Client: Which surface of the bacterial plasmid maintenance system antidote protein does this 83-residue minibinder cover?

The target sequence: MNQGVIPKCRLIAKNKPDLVKKLLQFFGVASPEDWQNYYAGMEVAFRRTREEQSDVGAISTWLRLGEIRAEQLDCPKYSKPKFEKAVRQIRTLTVLLPEEFKPQMQKLCWEAGVVLVLIPSIKKAHVSGVARWLNPHKALIQLSLYGKTNDRFWFDFFHEAAHIFLHDKENIFLDEWNSGDSLKSEQERQADQWSREFLIPPEYEGELVKLKSETDVIDFAERIGIHPGIVVGRLQHDHLIDRSWINNLKLSLDFQSIE

The starting binder: SKSLKELMAELREVHRQFMDTAEKIINAEEPDDDDYKMLGFLFYLIAKLLMQILEKIGDNDEVSQEIINMLDQFQNAMLRMVQ

Predicted starting complex, target first:
Amino acid sequence: MNQGVIPKCRLIAKNKPDLVKKLLQFFGVASPEDWQNYYAGMEVAFRRTREEQSDVGAISTWLRLGEIRAEQLDCPKYSKPKFEKAVRQIRTLTVLLPEEFKPQMQKLCWEAGVVLVLIPSIKKAHVSGVARWLNPHKALIQLSLYGKTNDRFWFDFFHEAAHIFLHDKENIFLDEWNSGDSLKSEQERQADQWSREFLIPPEYEGELVKLKSETDVIDFAERIGIHPGIVVGRLQHDHLIDRSWINNLKLSLDFQSIE
Amino acid sequence: SKSLKELMAELREVHRQFMDTAEKIINAEEPDDDDYKMLGFLFYLIAKLLMQILEKIGDNDEVSQEIINMLDQFQNAMLRMVQ
Repeated sequence: MNQGVIPKCRLIAKNKPDLVKKLLQFFGVASPEDWQNYYAGMEVAFRRTREEQSDVGAISTWLRLGEIRAEQLDCPKYSKPKFEKAVRQIRTLTVLLPEEFKPQMQKLCWEAGVVLVLIPSIKKAHVSGVARWLNPHKALIQLSLYGKTNDRFWFDFFHEAAHIFLHDKENIFLDEWNSGDSLKSEQERQADQWSREFLIPPEYEGELVKLKSETDVIDFAERIGIHPGIVVGRLQHDHLIDRSWINNLKLSLDFQSIE
Repeated sequence: SKSLKELMAELREVHRQFMDTAEKIINAEEPDDDDYKMLGFLFYLIAKLLMQILEKIGDNDEVSQEIINMLDQFQNAMLRMVQ
């Protein structure tokens, strides 16, 4: 069962601790045994697919980039009450432009022990976001920006936030951005429902069916304190309006990384 | 099987490819999915080569330090991609 490589890695760790430390840091693993498990998993993945065209490889890279950024940040210990307050404040940021809301979102999350990392997307792999715990006191929310309108971005953020509130710290929640066709676990359904209701509280659902015009949508969005693009996205998802209707109210995030 | 010298030559080539691919991602307004796929494959190749090198490295401090320097460069490139 054990390979000759495992004992040799332990011997090298004893004799060359700086090398092993840098290796473990690069791969984001805690021990030589974990590193060997990382390698074994990647070998299986690449045997199944063509060497250079594996979506698993691209997803793994994207995940590691987020980990590296989060490892550079020293944040307070996670506090659920602080994060509850943070997401309520973050909801009010939906009306701002990205150059204003991005640093405020990140700061509010950071203060609650949650690192928010915004990394360019893996478009063809359809990964929209991930939520996970780096350790028992530090959570990571990682989101893709490119190819999104603001309704999808904000829904995805609160979806990942729901995983942090509701679900086991040992799980990794990797979302696929695939409209209409995905099979979802109960935890994904709970996160979807939480995000949906946090953005547009259930007491307003009866009003959604009554929105008849662009002006109605703008006025409703202003009254409940969110960007009108989010309301359009909800109406389209619920099939209350055609998907081609009033998309001009959505904000495109394709080129929004100004800083 | 390949010698330590041959494995290090391969690792130096993977290092060059990693840094080139990282620069493409750093400089792109919208990085190509294929560049992320390439980095994923290069992570695998680095792990594969290091497994073989560690079997043969012995007490060679010069090779050990070269690998440490490469790992630092890989890490710094990754940090630049996420800023």

Consultant: A largely helical surface, with aromatic and aliphatic side chains bordered by charged ones. The binder's second and third helices do most of the covering, lying across target Phe26, Phe27, Trp35, Tyr39, Thr61 and Leu65. All structures and outcomes here are computed, judged at the predicted interface rather than measured.

Client: The first mutant carries Lys37Arg, Ile46Tyr and Asp61Ala. Binder Lys37 and Asp61 form salt bridges with target Asp55 and Lys16, while Ile46 rests on target Phe26 and Phe27. Would these edits hurt the binder's grip?

Consultant: Yes, predicted binding is far weaker, and no reliable pose emerges. Tyrosine may crowd the phenylalanines, or the loss of Asp61's charge may matter, but the edits cannot be separated. The starting binder remains the parent sequence, the best so far, on which edits are made.

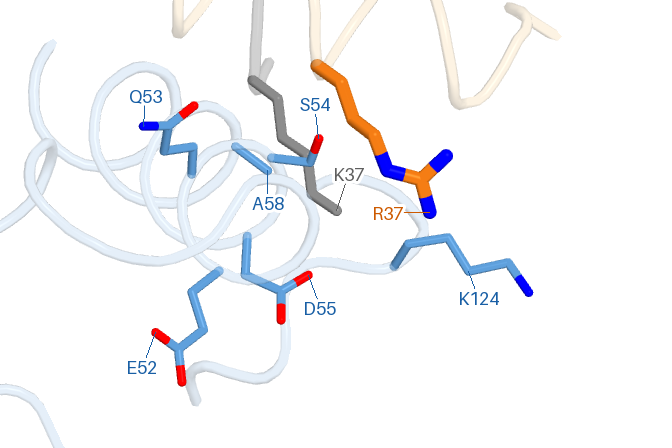
Binder edit Lys37Arg, with the old side chain gray, the new one orange, and target residues including Gln53, Ser54 and Asp55 blue. Each close-up shows one of several predicted models, with close polar atoms joined by dashes; the text goes by what most predictions agree on, which may be fewer bonds.

Client: Binder Leu79, in the third helix, touches target Ile68 and Gln72. Could you tell me whether Leu79Lys improves affinity?

Consultant: No, predicted affinity is steady. Lysine keeps Gln72 and loses Ile68, suggesting that this hydrophobic contact is dispensable. The edit is not kept.

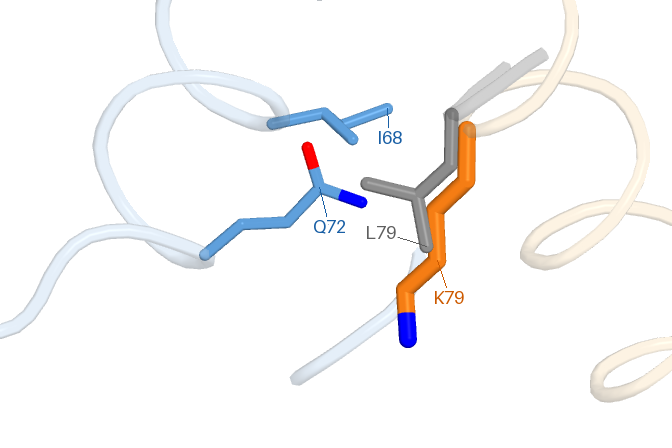
Binder edit Leu79Lys beside target Ile68 and Gln72.

Client: Binder Pro31, in a loop, meets target Pro120, and Tyr36, in the second helix, lies against target Ala58, Thr61 and Leu65. Tell me plainly whether Pro31Leu with Tyr36Val helps or harms binding.

Consultant: It harms predicted binding severely, leaving no trustworthy placement. Valine may be too small to replace the ring, or the loop may need proline's rigidity. The parent sequence stands.

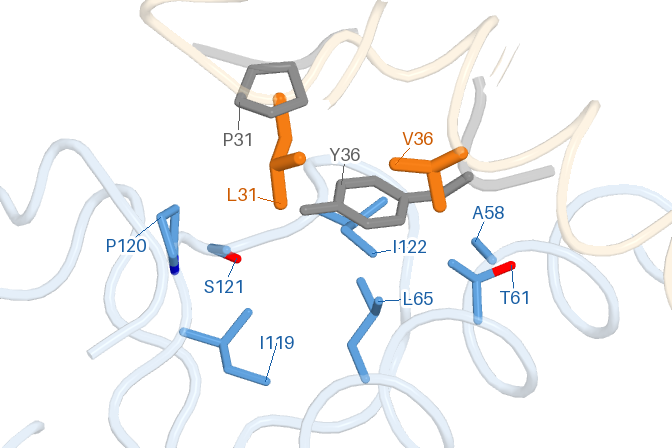
Binder edits Tyr36Val and Pro31Leu with target Ala58, Thr61, Leu65 and Pro120.

Client: Binder loop residue Asp59 grazes target Lys16, and Val82, ending the third helix, contacts target Leu65, Arg69 and Ile119. Will Asp59Glu with Val82Leu let the binder engage more strongly?

Consultant: No, about as strongly in the prediction. Glu59 and Leu82 make backbone hydrogen bonds to target Lys16 and Arg69, and Leu82 trades Ile119 for Ile68, while binder Asp33 leaves target Ile122. Gains and losses may cancel, and neither edit is kept.

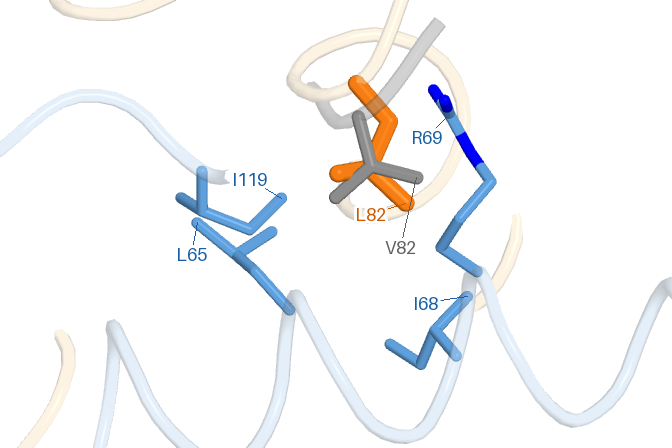
Binder edit Val82Leu among target Leu65, Ile68, Arg69 and Ile119.

Client: Binder Gln75, in the third helix, only brushes target Gln25, Ile68, Glu71 and their neighbours. Ile46 sits on the target's phenylalanine pair, and Leu79 on its Ile68 and Gln72. Rate Ile46Val, Gln75Tyr and Leu79Phe together as positive, negative or null for affinity.

Consultant: Positive, most likely, as modelled. Tyr75 lies against target Gln25 and Ile68 and hydrogen-bonds to Glu71 and Gln72, while Val46 and Phe79 keep their predecessors' partners. Tyrosine plausibly fills an underused space, although no mutant isolates it. All three edits enter the parent sequence.

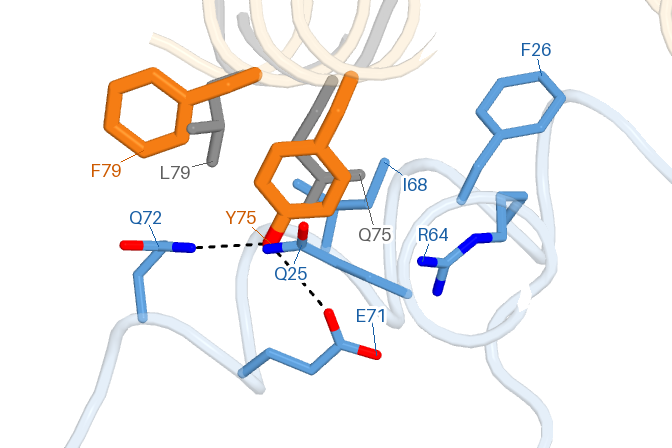
Binder edits Gln75Tyr and Leu79Phe with target Gln25, Ile68, Glu71 and Gln72.

Client: In the binder's second helix, Phe41 contacts target Phe46 and Glu52, and Phe43 contacts target Phe26, Phe27, Tyr38 and Arg64. Does Phe41Tyr with Phe43Arg improve binding?

Consultant: Yes, predicted binding improves. Tyr41 keeps the same partners. Arg43 lies along target Phe26 and Arg64 and hydrogen-bonds to Tyr38 and Ser60. Those bonds may outweigh repulsion from Arg64, though Tyr41 could also contribute. Both edits are carried forward.

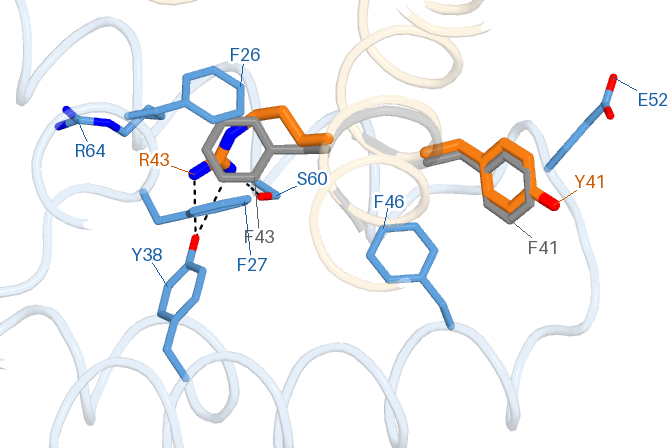
Binder edits Phe43Arg and Phe41Tyr with target Phe26, Tyr38, Phe46, Ser60 and Arg64.

Client: Binder Lys37 touches target Gln53, Ser54 and Ala58 besides pairing with Asp55. Would Lys37Val hurt the grip?

Consultant: No, binding is expected to hold steady. Valine touches target Ser54, Ala58 and Lys124. The Asp55 bridge and some of binder Tyr36's packing go, but binder Asp34 pairs with target Lys124, perhaps compensating. The parent sequence keeps lysine.

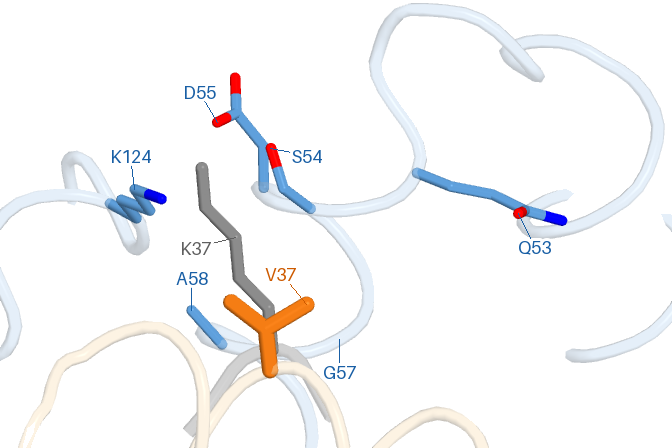
Binder edit Lys37Val near target Ser54, Asp55, Ala58 and Lys124.

Client: Binder Lys37 pairs with target Asp55, Tyr41 meets target Phe46 and Glu52, and Phe79 meets target Ile68 and Gln72. Could you say whether Lys37Val, Tyr41Leu and Phe79Arg together improve affinity?

Consultant: No, computed affinity drops. Leu41 retains only Phe46, and Arg79 only Ile68. Since Lys37Val alone is neutral, replacing one or both rings is the likelier cause. None is adopted.

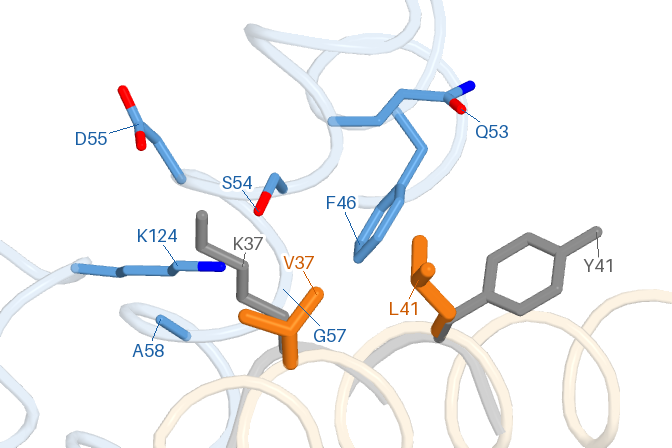
Binder edits Lys37Val and Tyr41Leu with target Phe46, Ser54, Asp55 and Ala58.

Client: Binder Arg43 hydrogen-bonds to target Tyr38 and Ser60, and Lys37 has its bridge to target Asp55. Tell me plainly whether Lys37Gln with Arg43Pro helps or harms.

Consultant: It harms modelled binding greatly. Pro43 touches only target Phe26, Gln37 touches Asp55 and Ala58, and binder Phe18 and Tyr36 lose packing. Position 37 tolerates valine, so suspicion falls on proline, which removes the hydrogen bonds and probably distorts the helix. The parent sequence is unchanged.

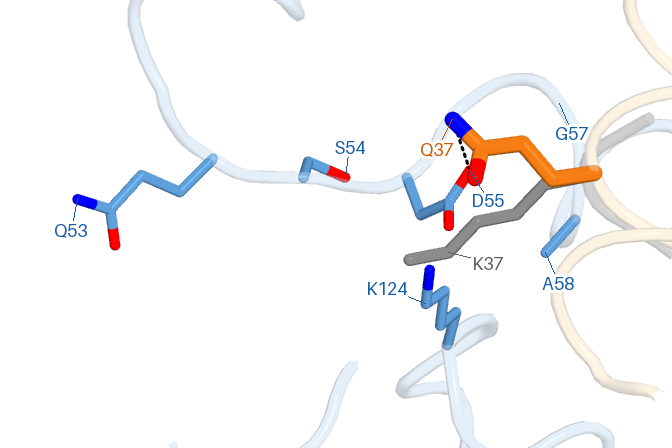
Binder edit Lys37Gln near target Ser54, Asp55 and Ala58.

Client: The binder's terminal Gln83 skims target Arg69 and Glu259, while Lys37 lies by target Gln53 through Asp55. Will Lys37Asn with Gln83Arg make it engage more strongly?

Consultant: No, predicted strength is about the same. Asn37 hydrogen-bonds to the backbone of target Gly57 and Ala58, possibly making up for the salt bridge, and Arg83 finds no lasting partner. Neither is kept.

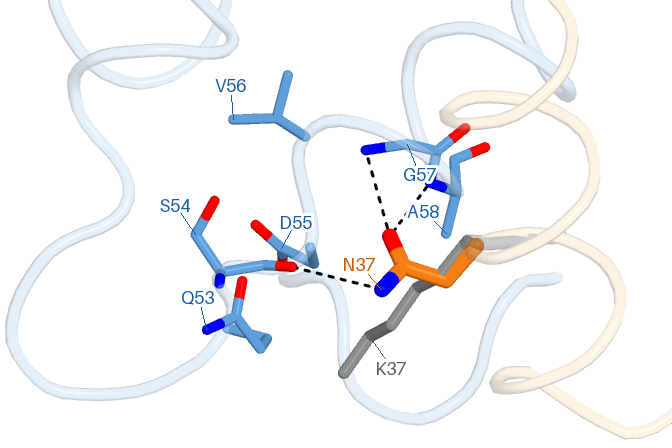
Binder edit Lys37Asn beside target Asp55, Gly57 and Ala58.

Client: Binder Leu39, in the second helix, rests on target Thr61. How do you rate Leu39Glu: positive, negative or null?

Consultant: Strongly negative for predicted affinity. Glutamate still touches Thr61 and even hydrogen-bonds to it, while binder Tyr36 loses target Leu65. Partly burying a charge probably costs much more than that bond repays. Leucine stays.

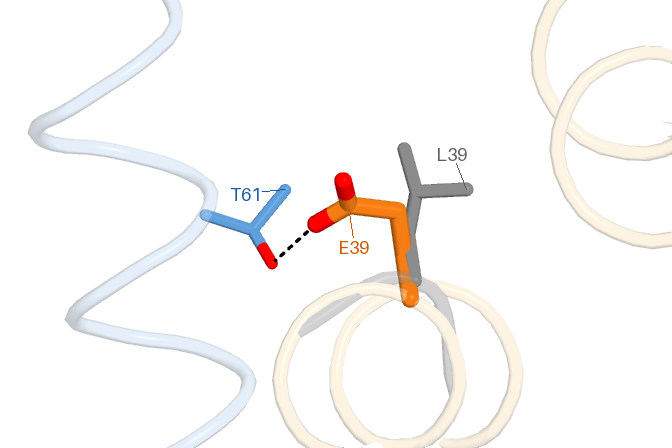
Binder edit Leu39Glu next to target Thr61.

Client: Binder loop residue Glu29 makes a backbone hydrogen bond to target Gln256. Does Glu29Ala improve binding?

Consultant: Yes, computed binding improves. Ala29 has no persistent contact with the target, so the contacts do not explain the gain. The edit joins the parent sequence.

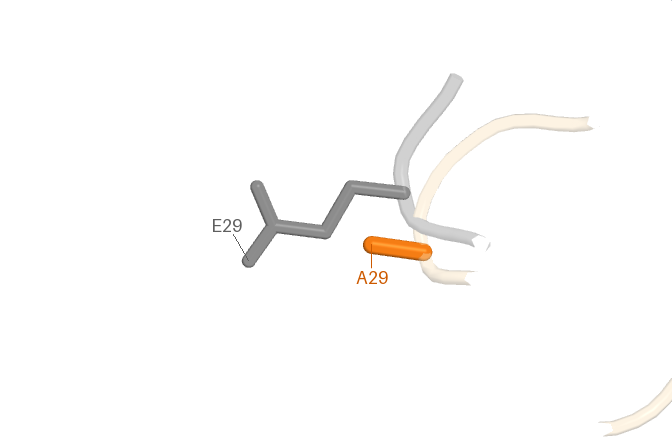
Binder edit Glu29Ala, with no target residue near enough to draw.

Client: Binder Phe18, in the first helix, touches target Phe26. In the second, Tyr41 touches target Phe46 and Glu52, and Glu55 target Lys8. Would Phe18Tyr, Tyr41His and Glu55Tyr hurt the grip?

Consultant: Yes, they are predicted to weaken it. Both new tyrosines keep the old partners, but His41 loses target Phe46, and binder Tyr44 loses target Tyr39. Reduced aromatic packing is a plausible cause, though no single edit can be blamed. The parent sequence stands.

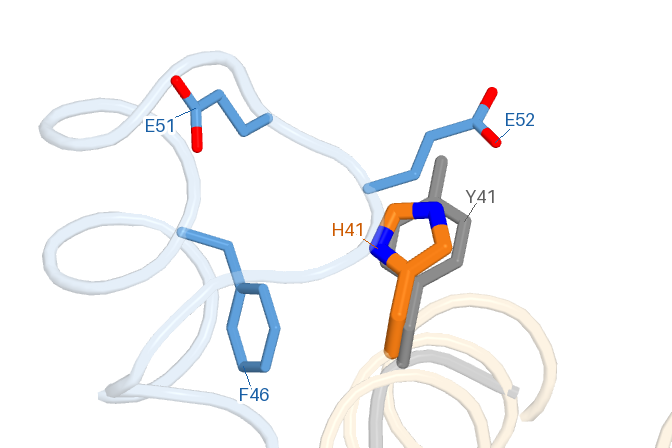
Binder edit Tyr41His with target Phe46, Glu51 and Glu52.

Client: Binder Tyr44, in the second helix, nestles among target Tyr39, Met42, Glu43 and Phe46. In the third, Asp61 and Asp72 pair with target Lys16 and Lys22. Could you tell me whether Tyr44His, Asp61Gln and Asp72Tyr improve affinity?

Consultant: No, expected affinity drops sharply, with no dependable pose. Shrinking a well-surrounded ring while removing both charges may strip away too much, but their shares are unknown. None is carried forward.

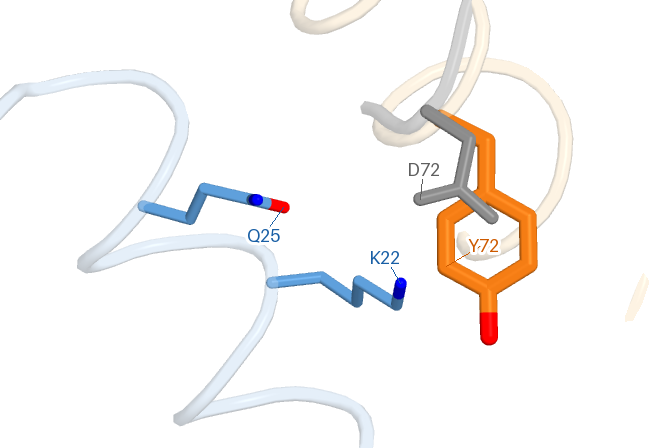
Binder edit Asp72Tyr, laid onto the parent sequence's pose, near target Lys22 and Gln25.

Client: Which design comes out best overall?

Consultant: The one carrying Glu29Ala, Phe41Tyr, Phe43Arg, Ile46Val, Gln75Tyr and Leu79Phe. It has a confidently modelled interface and is predicted to bind far better than the start.

Its sequence: SKSLKELMAELREVHRQFMDTAEKIINAAEPDDDDYKMLGYLRYLVAKLLMQILEKIGDNDEVSQEIINMLDQFYNAMFRMVQ

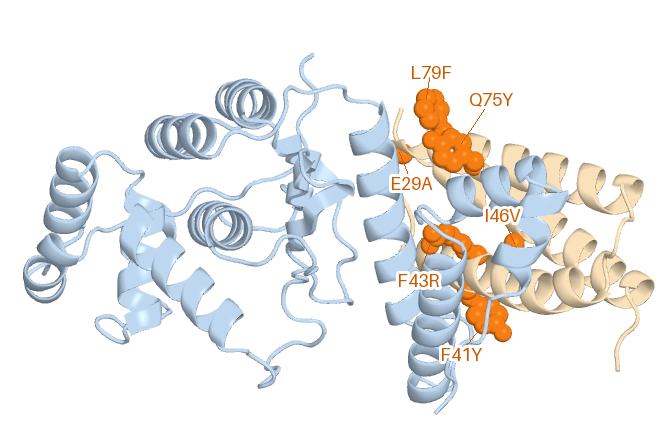
The whole final complex, with the target pale blue, the binder pale orange and side chains that differ from the start as orange spheres.

Client: So what does this target want from a binder?

Consultant: The predictions favor a hydrophobic centre, with binder Val46, Leu50, Leu54 and Leu71 over target Leu23, Phe26, Phe27 and Trp35, and an uncharged Leu39 against target Thr61. They also favor large rings at binder positions 36, 41, 44 and 75, a hydrogen-bonding arginine at 43, and aspartates at 61 and 72 facing target lysines, though that evidence comes from combined edits. In the final model, Tyr75 keeps its packing but not its hydrogen bonds. Alanine is preferred to glutamate at binder position 29, while 37 accepts several side chains. The predictions argue against glutamate at 39, proline within the second helix, and smaller replacements for the rings at 36, 41 and 44.